# Nanobody changes against a polymerase exonuclease domain

The target is the 5'-3' exonuclease domain of Thermus thermophilus DNA polymerase I.

Target sequence: RPEQWVDYRALAGDPSDNIPGVKGIGEKTAQRLIREWGSLENLFQHLDQVKPSLREKLQAGMEALALSRKLSQVHTDLPLEVDFG

Starting nanobody, numbered sequentially: EVQLVESGGRLVRTGGSLRLSCAASGSISSILYMGWFRQAPGKEREVVALIVGESGSPWHADFVKGRFTISRDNAKNTVYLQMNSLKPEDTAVYYCAALDSYTMDLYWGQGTQVTVSS

In silico complex, binder last:
């Protein structure tokens, strides 16, 4: 889904579109987070249920995440189909 | 639009305490988090503490744990940062920030200067 793709790229980053992503969060982890929680909005409403080490990365990277999400929306290319569940 | 107004920054001595306030107004119904960031001269802005979600769960960066405490007064839409055991390296401009969950826009206050003298 386009909105889940935007959130995924905001977490994982995309060097080809100069989207930095969140430090310490790669493609596998970003895909798992979006699959598990559906959206960044829902993810952040349930941060207390996220693994502590991953929660710390998300909290420390909140400014980068907000920027990356805006960049991901501007650079929206339709991806190959990604199943988030 | 969201407006954030910080107050409370001043000069304090090492070991001292200070309380910062940030009042939010405007279109605040969808704010996902509020919190404090800081930027020292020549350094990147870094997150200090956050209050996340409707429950107001606090989070603190490791470098301030045990010394700083974030809190929120939901009735006043105000977030506080109690800063204890201050060190010279805590000297920075402290920014209040809020993230809107609907737009994912990150709003910033004007900043308040905290200076810790040795």
């Amino acid at each position: 889904r386009p909105e889940q793709w935007v959130d995924y790229r905001a977490l994982a980053g995309d060097p080809s579109d100069n989207i930095p992503g969140v430090k310490g969060i790669g493609e596998k982890t970003a895909q798992r987070l979006i699959r598990e929680w559906g959206s960044l909005e829902n993810l952040f409403q349930h941060l207390d249920q996220v693994k502590p080490s991953l929660r710390e990365k998300l909290q420390a990277g909140m400014e980068a995440l907000a920027l990356s999400r805006k960049l991901s929306q501007v650079h929206t290319d339709l991806p190959l189909e990604v199943d988030f569940g | 639009e969201v407006q954030l107004v910080e107050s409370g920054g001043r000069l304090v001595r090492t070991g001292g305490s200070l309380r910062l306030s940030c009042a939010a107004s405007g279109s605040i119904s969808s704010i996902l988090y509020m919190g404090w960031f800081r930027q020292a001269p020549g350094k990147e802005r870094e997150v200090v503490a956050l209050i996340v979600g409707e429950s107001g769960s606090p989070w603190h960066a490791d470098f301030v744990k045990g010394r700083f405490t974030i809190s929120r007064d939901n009735a006043k839409n105000t977030v506080y940062l109690q800063m204890n055991s201050l060190k010279p390296e805590d000297t920075a401009v402290y920014y209040c920030a809020a993230l809107d969950s609907y737009t994912m826009d990150l709003y910033w206050g004007q900043g308040t200067q905290v200076t810790v003298s040795s």

However believable they seem, all structures and binding effects here are computed, not measured.

## Candidate 1

Problem: What do Y33K in CDR1 and S101N and M104S in CDR3 do to the starting nanobody?

Solution: Computed binding goes down sharply. Originally, Y33 rests against target M62, S101 against target E41, and M104 against target L40 and R69. The candidate cannot be placed reliably. Losing hydrophobic packing is a plausible cause, but no single change can be blamed.

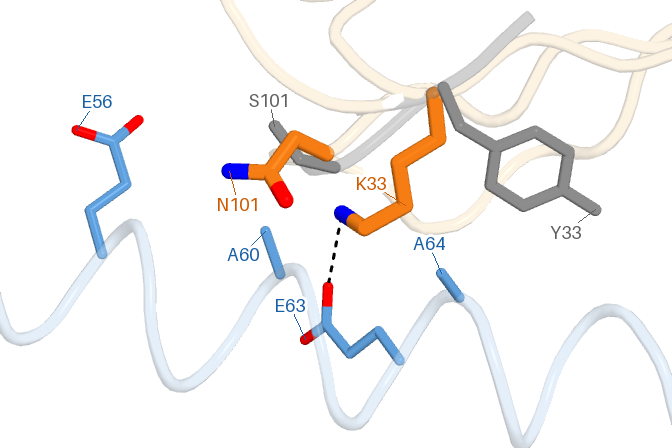
Y33K and S101N, with the old binder overlaid on the new pose, old side chains gray, new ones orange, and target E56, A60, E63 and A64 blue. In every panel, a dashed line is a polar contact in that particular model; the text goes by what most predictions agree on, which may be fewer bonds.

## Candidate 2

Problem: How does the starting nanobody respond to S101Y alone?

Solution: The change is predicted to be harmless, with no clear benefit. Tyrosine keeps the contact with target E41 and adds packing and a hydrogen bond to target Q45, so extra contacts need not improve a design. The starting nanobody remains the working design.

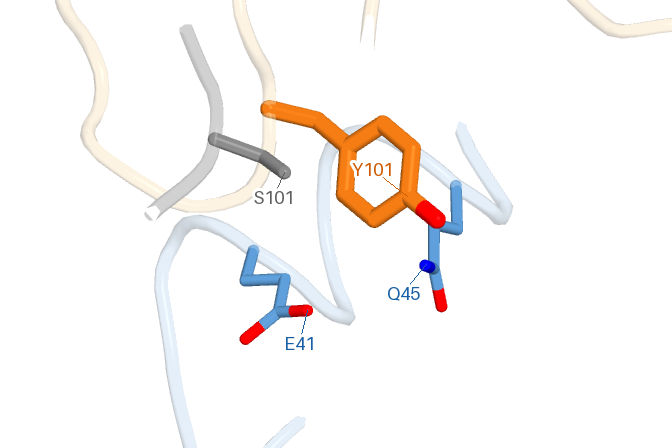
S101Y beside target E41 and Q45.

## Candidate 3

Problem: What follows from S101R together with V52I and P58A in CDR2?

Solution: The combination is expected to enhance affinity greatly. R101 forms a salt bridge with target E41, which neutral serine cannot do. V52 only grazes target F44, whereas the larger I52 lies against target Q45. Position 58 makes no lasting contact either way. Charge pairing probably contributes, though this candidate cannot apportion credit. All three changes enter the working design.

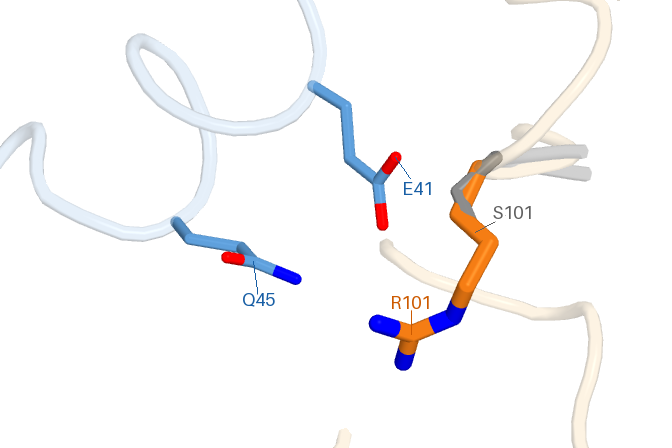
S101R beside target E41 and Q45.

## Candidate 4

Problem: What is the effect of T103E in CDR3?

Solution: Computed binding goes up slightly. The backbone hydrogen bond to target R69 persists, and glutamate adds a salt bridge to that same arginine, the likely source of the gain. E103 is kept.

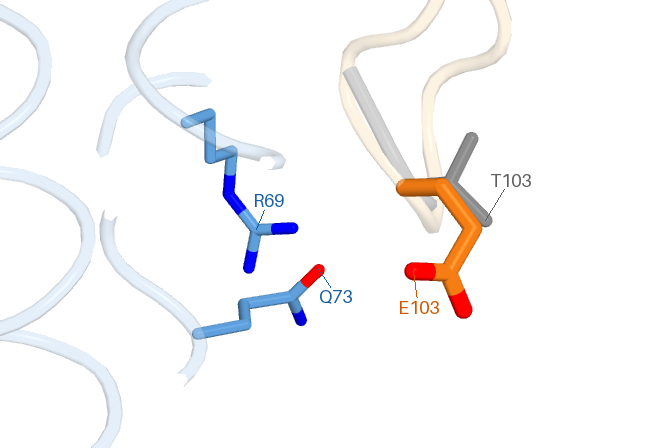
T103E near target R69 and Q73.

## Candidate 5

Problem: How do L32Y, W59N and M104V, one in each CDR, fare together?

Solution: They are predicted to be very harmful, and no dependable binding arrangement emerges. In the working design, L32 touches target E41 and Q45, W59 packs and hydrogen-bonds with target E56 and Q59, and M104 nestles among target L40, E41, F44 and R69. Shorter side chains at 59 and 104 may leave gaps, or tyrosine may crowd position 32.

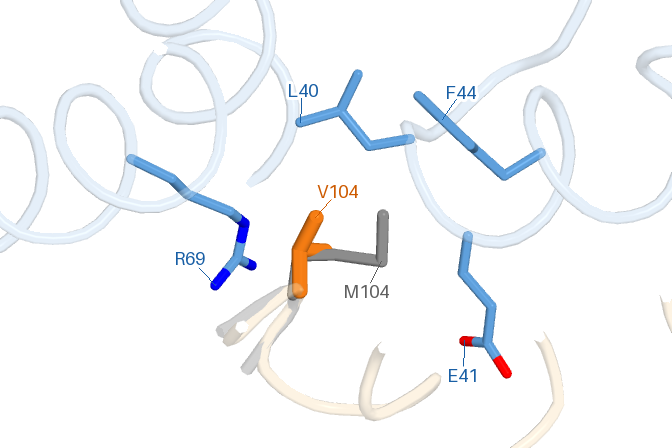
M104V with target L40, E41, F44 and R69.

## Candidate 6

Problem: What happens with Y33S plus the CDR3 changes E103D and L106I?

Solution: This set is expected to reduce affinity. Serine loses Y33's packing against target F44 and M62 and its hydrogen bond to the F44 backbone. D103 keeps the backbone hydrogen bond to target R69 but lacks the salt bridge, perhaps because aspartate is shorter. I106, like leucine, touches target M62, E63 and A66, making the other changes likelier causes.

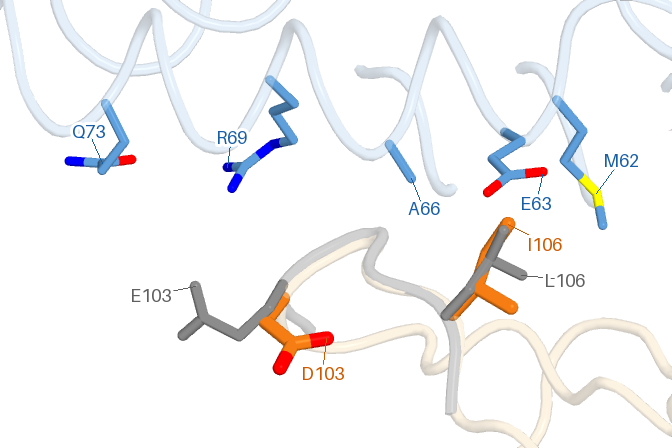
L106I and E103D with target M62, E63, A66, R69 and Q73.

## Candidate 7

Problem: What if R101S alone restores the original serine?

Solution: Computed binding goes down. Serine still touches target E41 but cannot pair with its charge, and the bridge from binder E103 to target R69 also disappears. This isolates arginine as a contributor to candidate 3's gain, and R101 stays.

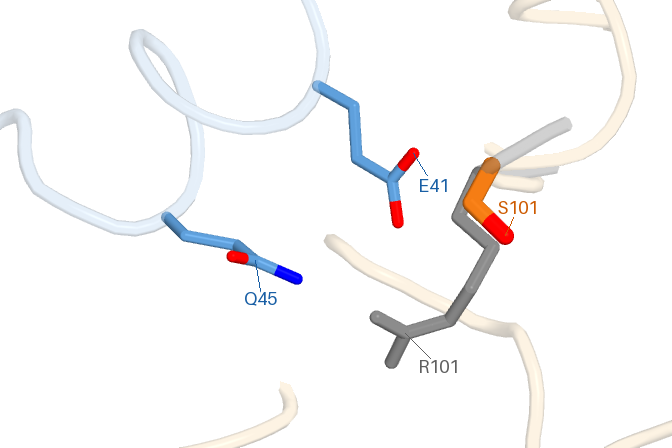
R101S beside target E41 and Q45.

## Candidate 8

Problem: How does D105E, a longer acid in CDR3, compare with the working design?

Solution: It is predicted to be harmful, though with some doubt. Both acids form a salt bridge with target K70, but only aspartate also packs against it, suggesting a closer fit. Binder E103 gains a hydrogen bond to target Q73, apparently without compensating. D105 stays.

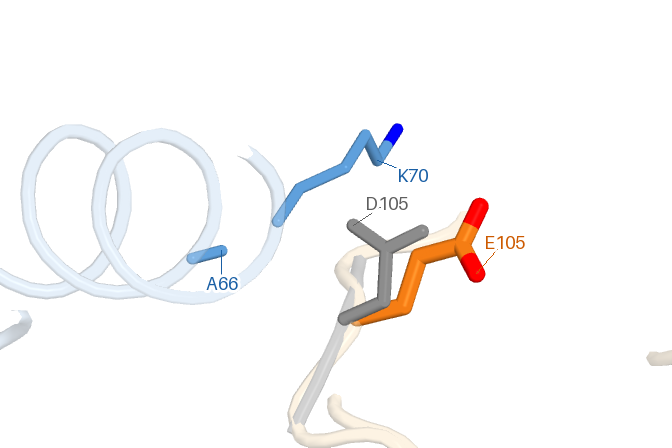
D105E near target A66 and K70.

## Candidate 9

Problem: What does G53S in CDR2 do?

Solution: The change is predicted to be helpful. Neither residue touches the target consistently, so contacts do not explain the result. Serine is less flexible than glycine and might steady the loop. S53 joins the working design.

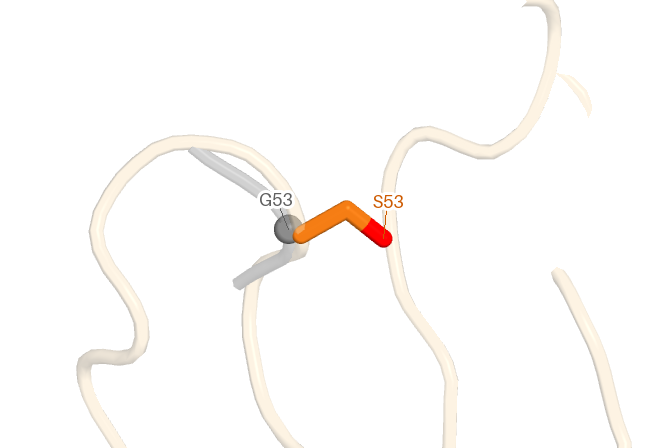
G53S, with no target residue near enough to draw.

## Candidate 10

Problem: What results from combining Y33V, I52P and R101S?

Solution: Computed binding goes down. V33 still reaches target M62 but not F44, P52 gives up isoleucine's contact with target Q45, and S101 lacks the bridge to target E41. New contacts, including binder F37 against target M62 and E63, seem insufficient. R101S could account for the decline by itself, leaving the other changes' effects uncertain.

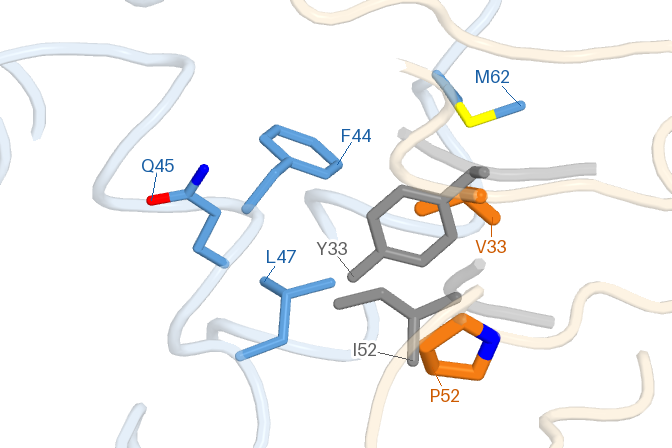
Y33V and I52P with target F44, Q45, L47 and M62.

## Candidate 11

Problem: How does the working design respond to S53I and E54K in CDR2, along with E103T?

Solution: Together they are expected to reduce affinity. Lysine loses E54's hydrogen bond to target Q45, and T103 retains only the backbone hydrogen bond to target R69. Position 53 still has no stable contact. Binder D105 also loses its bridge to target K70, so poorer charge pairing with this basic patch is a reasonable explanation.

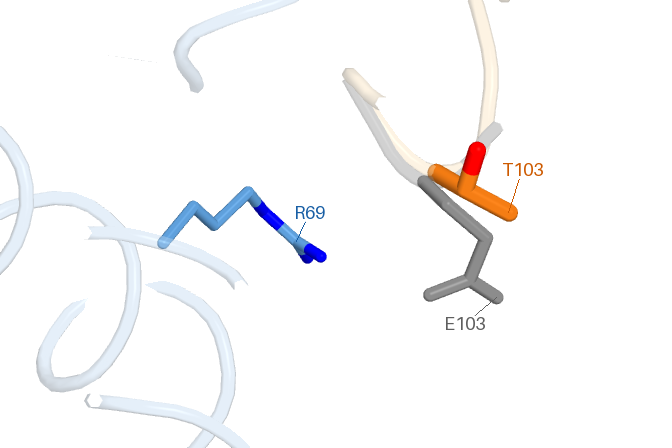
E103T beside target R69.

## Candidate 12

Problem: What is the effect of M104W alone?

Solution: Computed binding goes down steeply. Tryptophan keeps methionine's contacts with target L40, F44 and R69 and trades E41 for L65. Elsewhere, binder W59 lets go of target E56, and binder L99 of target M62. The rigid ring may shift the nanobody where flexible methionine fits easily, so M104 is retained.

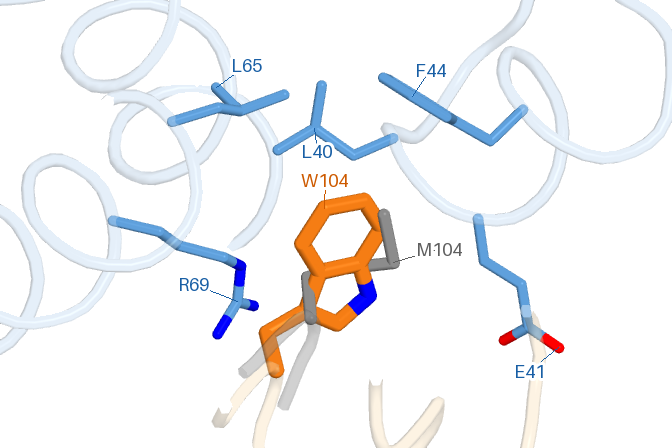
M104W among target L40, E41, F44, L65 and R69.

## Candidate 13

Problem: What do R101S, E103T and D105E do together in CDR3?

Solution: They are predicted to be very harmful. The salt bridges to target E41 and R69 vanish, while E105 maintains both packing and charge pairing with target K70. Binder Y33 and L50 also lose contact with target M62 and Q59, respectively. Given the earlier single changes, the missing bridges probably matter.

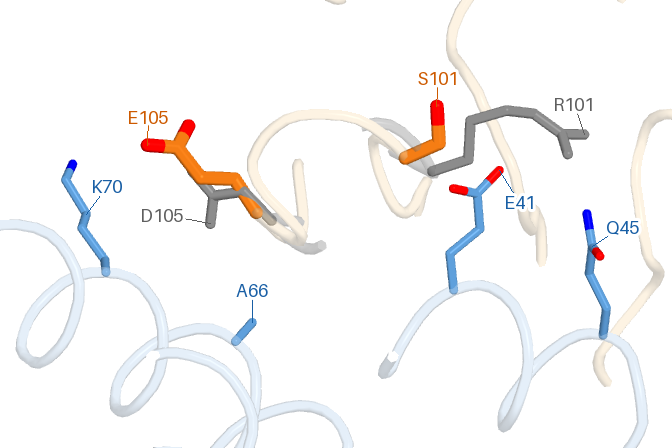
D105E and R101S with target E41, Q45, A66 and K70.

## Candidate 14

Problem: With S53 now in the working design, what does R101S do?

Solution: It is expected to reduce affinity greatly. As in candidate 7, both the bridge to target E41 and binder E103's bridge to target R69 disappear. The repetition suggests that R101 also helps position CDR3.

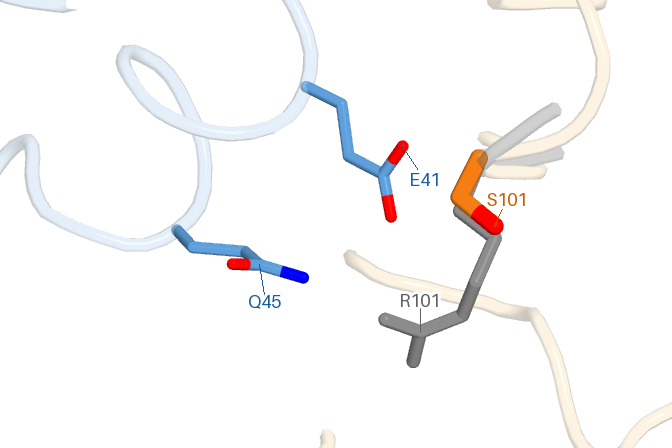
R101S near target E41 and Q45.

## Candidate 15

Problem: How does a candidate carrying L32Y, W59Q and R101Y fare?

Solution: Computed binding goes down by a wide margin, leaving no trustworthy placement from which to read new contacts. Tyrosine cannot reproduce R101's bridge to target E41, and glutamine lacks W59's broad surface for target E56 and Q59. Candidate 5 also pairs L32Y with a W59 replacement, so those effects remain entangled.

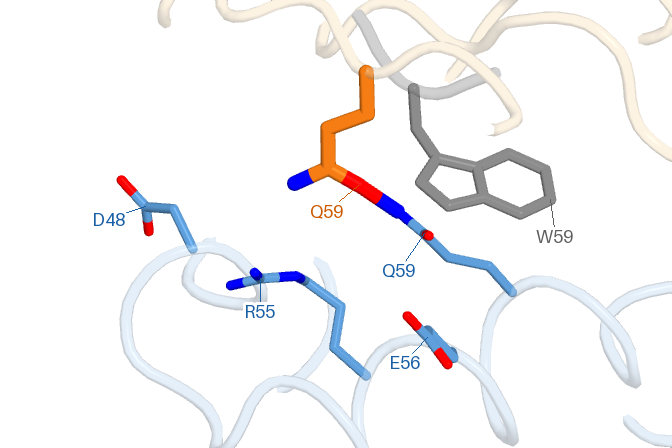
W59Q with target D48, R55, E56 and Q59.

## Candidate 16

Problem: What happens when L106F places an aromatic ring in CDR3?

Solution: The change is predicted to be harmful. Phenylalanine keeps leucine's contacts with target M62 and A66 but loses E63. Binder L32 parts from target E41, and binder E103 loses its bridge to target R69, hinting that the extra bulk nudges the loops. L106 stays.

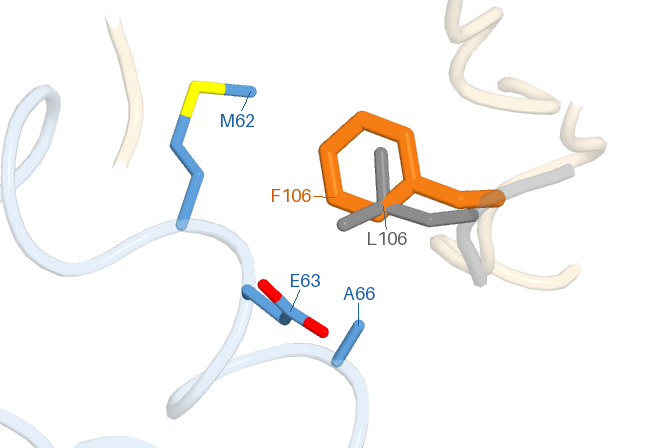
L106F against target M62, E63 and A66.

## The final design

The best design is candidate 9, carrying V52I, G53S, P58A, S101R and T103E. Its computed binding is far above the starting nanobody's, and its interface is modelled with confidence.

Final sequence: EVQLVESGGRLVRTGGSLRLSCAASGSISSILYMGWFRQAPGKEREVVALIISESGSAWHADFVKGRFTISRDNAKNTVYLQMNSLKPEDTAVYYCAALDRYEMDLYWGQGTQVTVSS

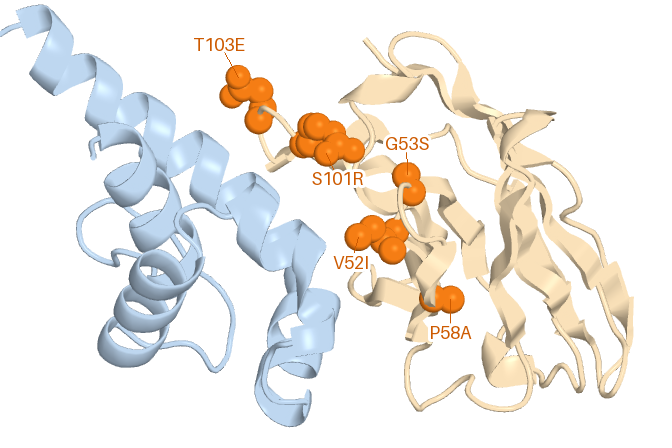
The final complex, with the target pale blue, the binder pale orange and side chains that differ from the start as orange spheres.

## What this target wants

The predictions favor a CDR3 that complements the charges on the target's helices: arginine at 101 for target E41, glutamate at 103 for a slight gain at target R69, and probably aspartate at 105 for target K70. Alongside these, they favor nonaromatic hydrophobic side chains, with methionine at 104 against target L40 and F44 and leucine at 106 against target M62, E63 and A66.

Outside CDR3, binder Y33 and W59 supply aromatic packing and hydrogen bonds, while L32 and I52 cover target Q45, though none is tested alone. Serine is preferred to glycine at binder position 53 despite making no lasting contact.

The predictions argue against removing the charges at 101 and 103, or introducing tryptophan at 104 or phenylalanine at 106, where added bulk appears to cost contacts elsewhere.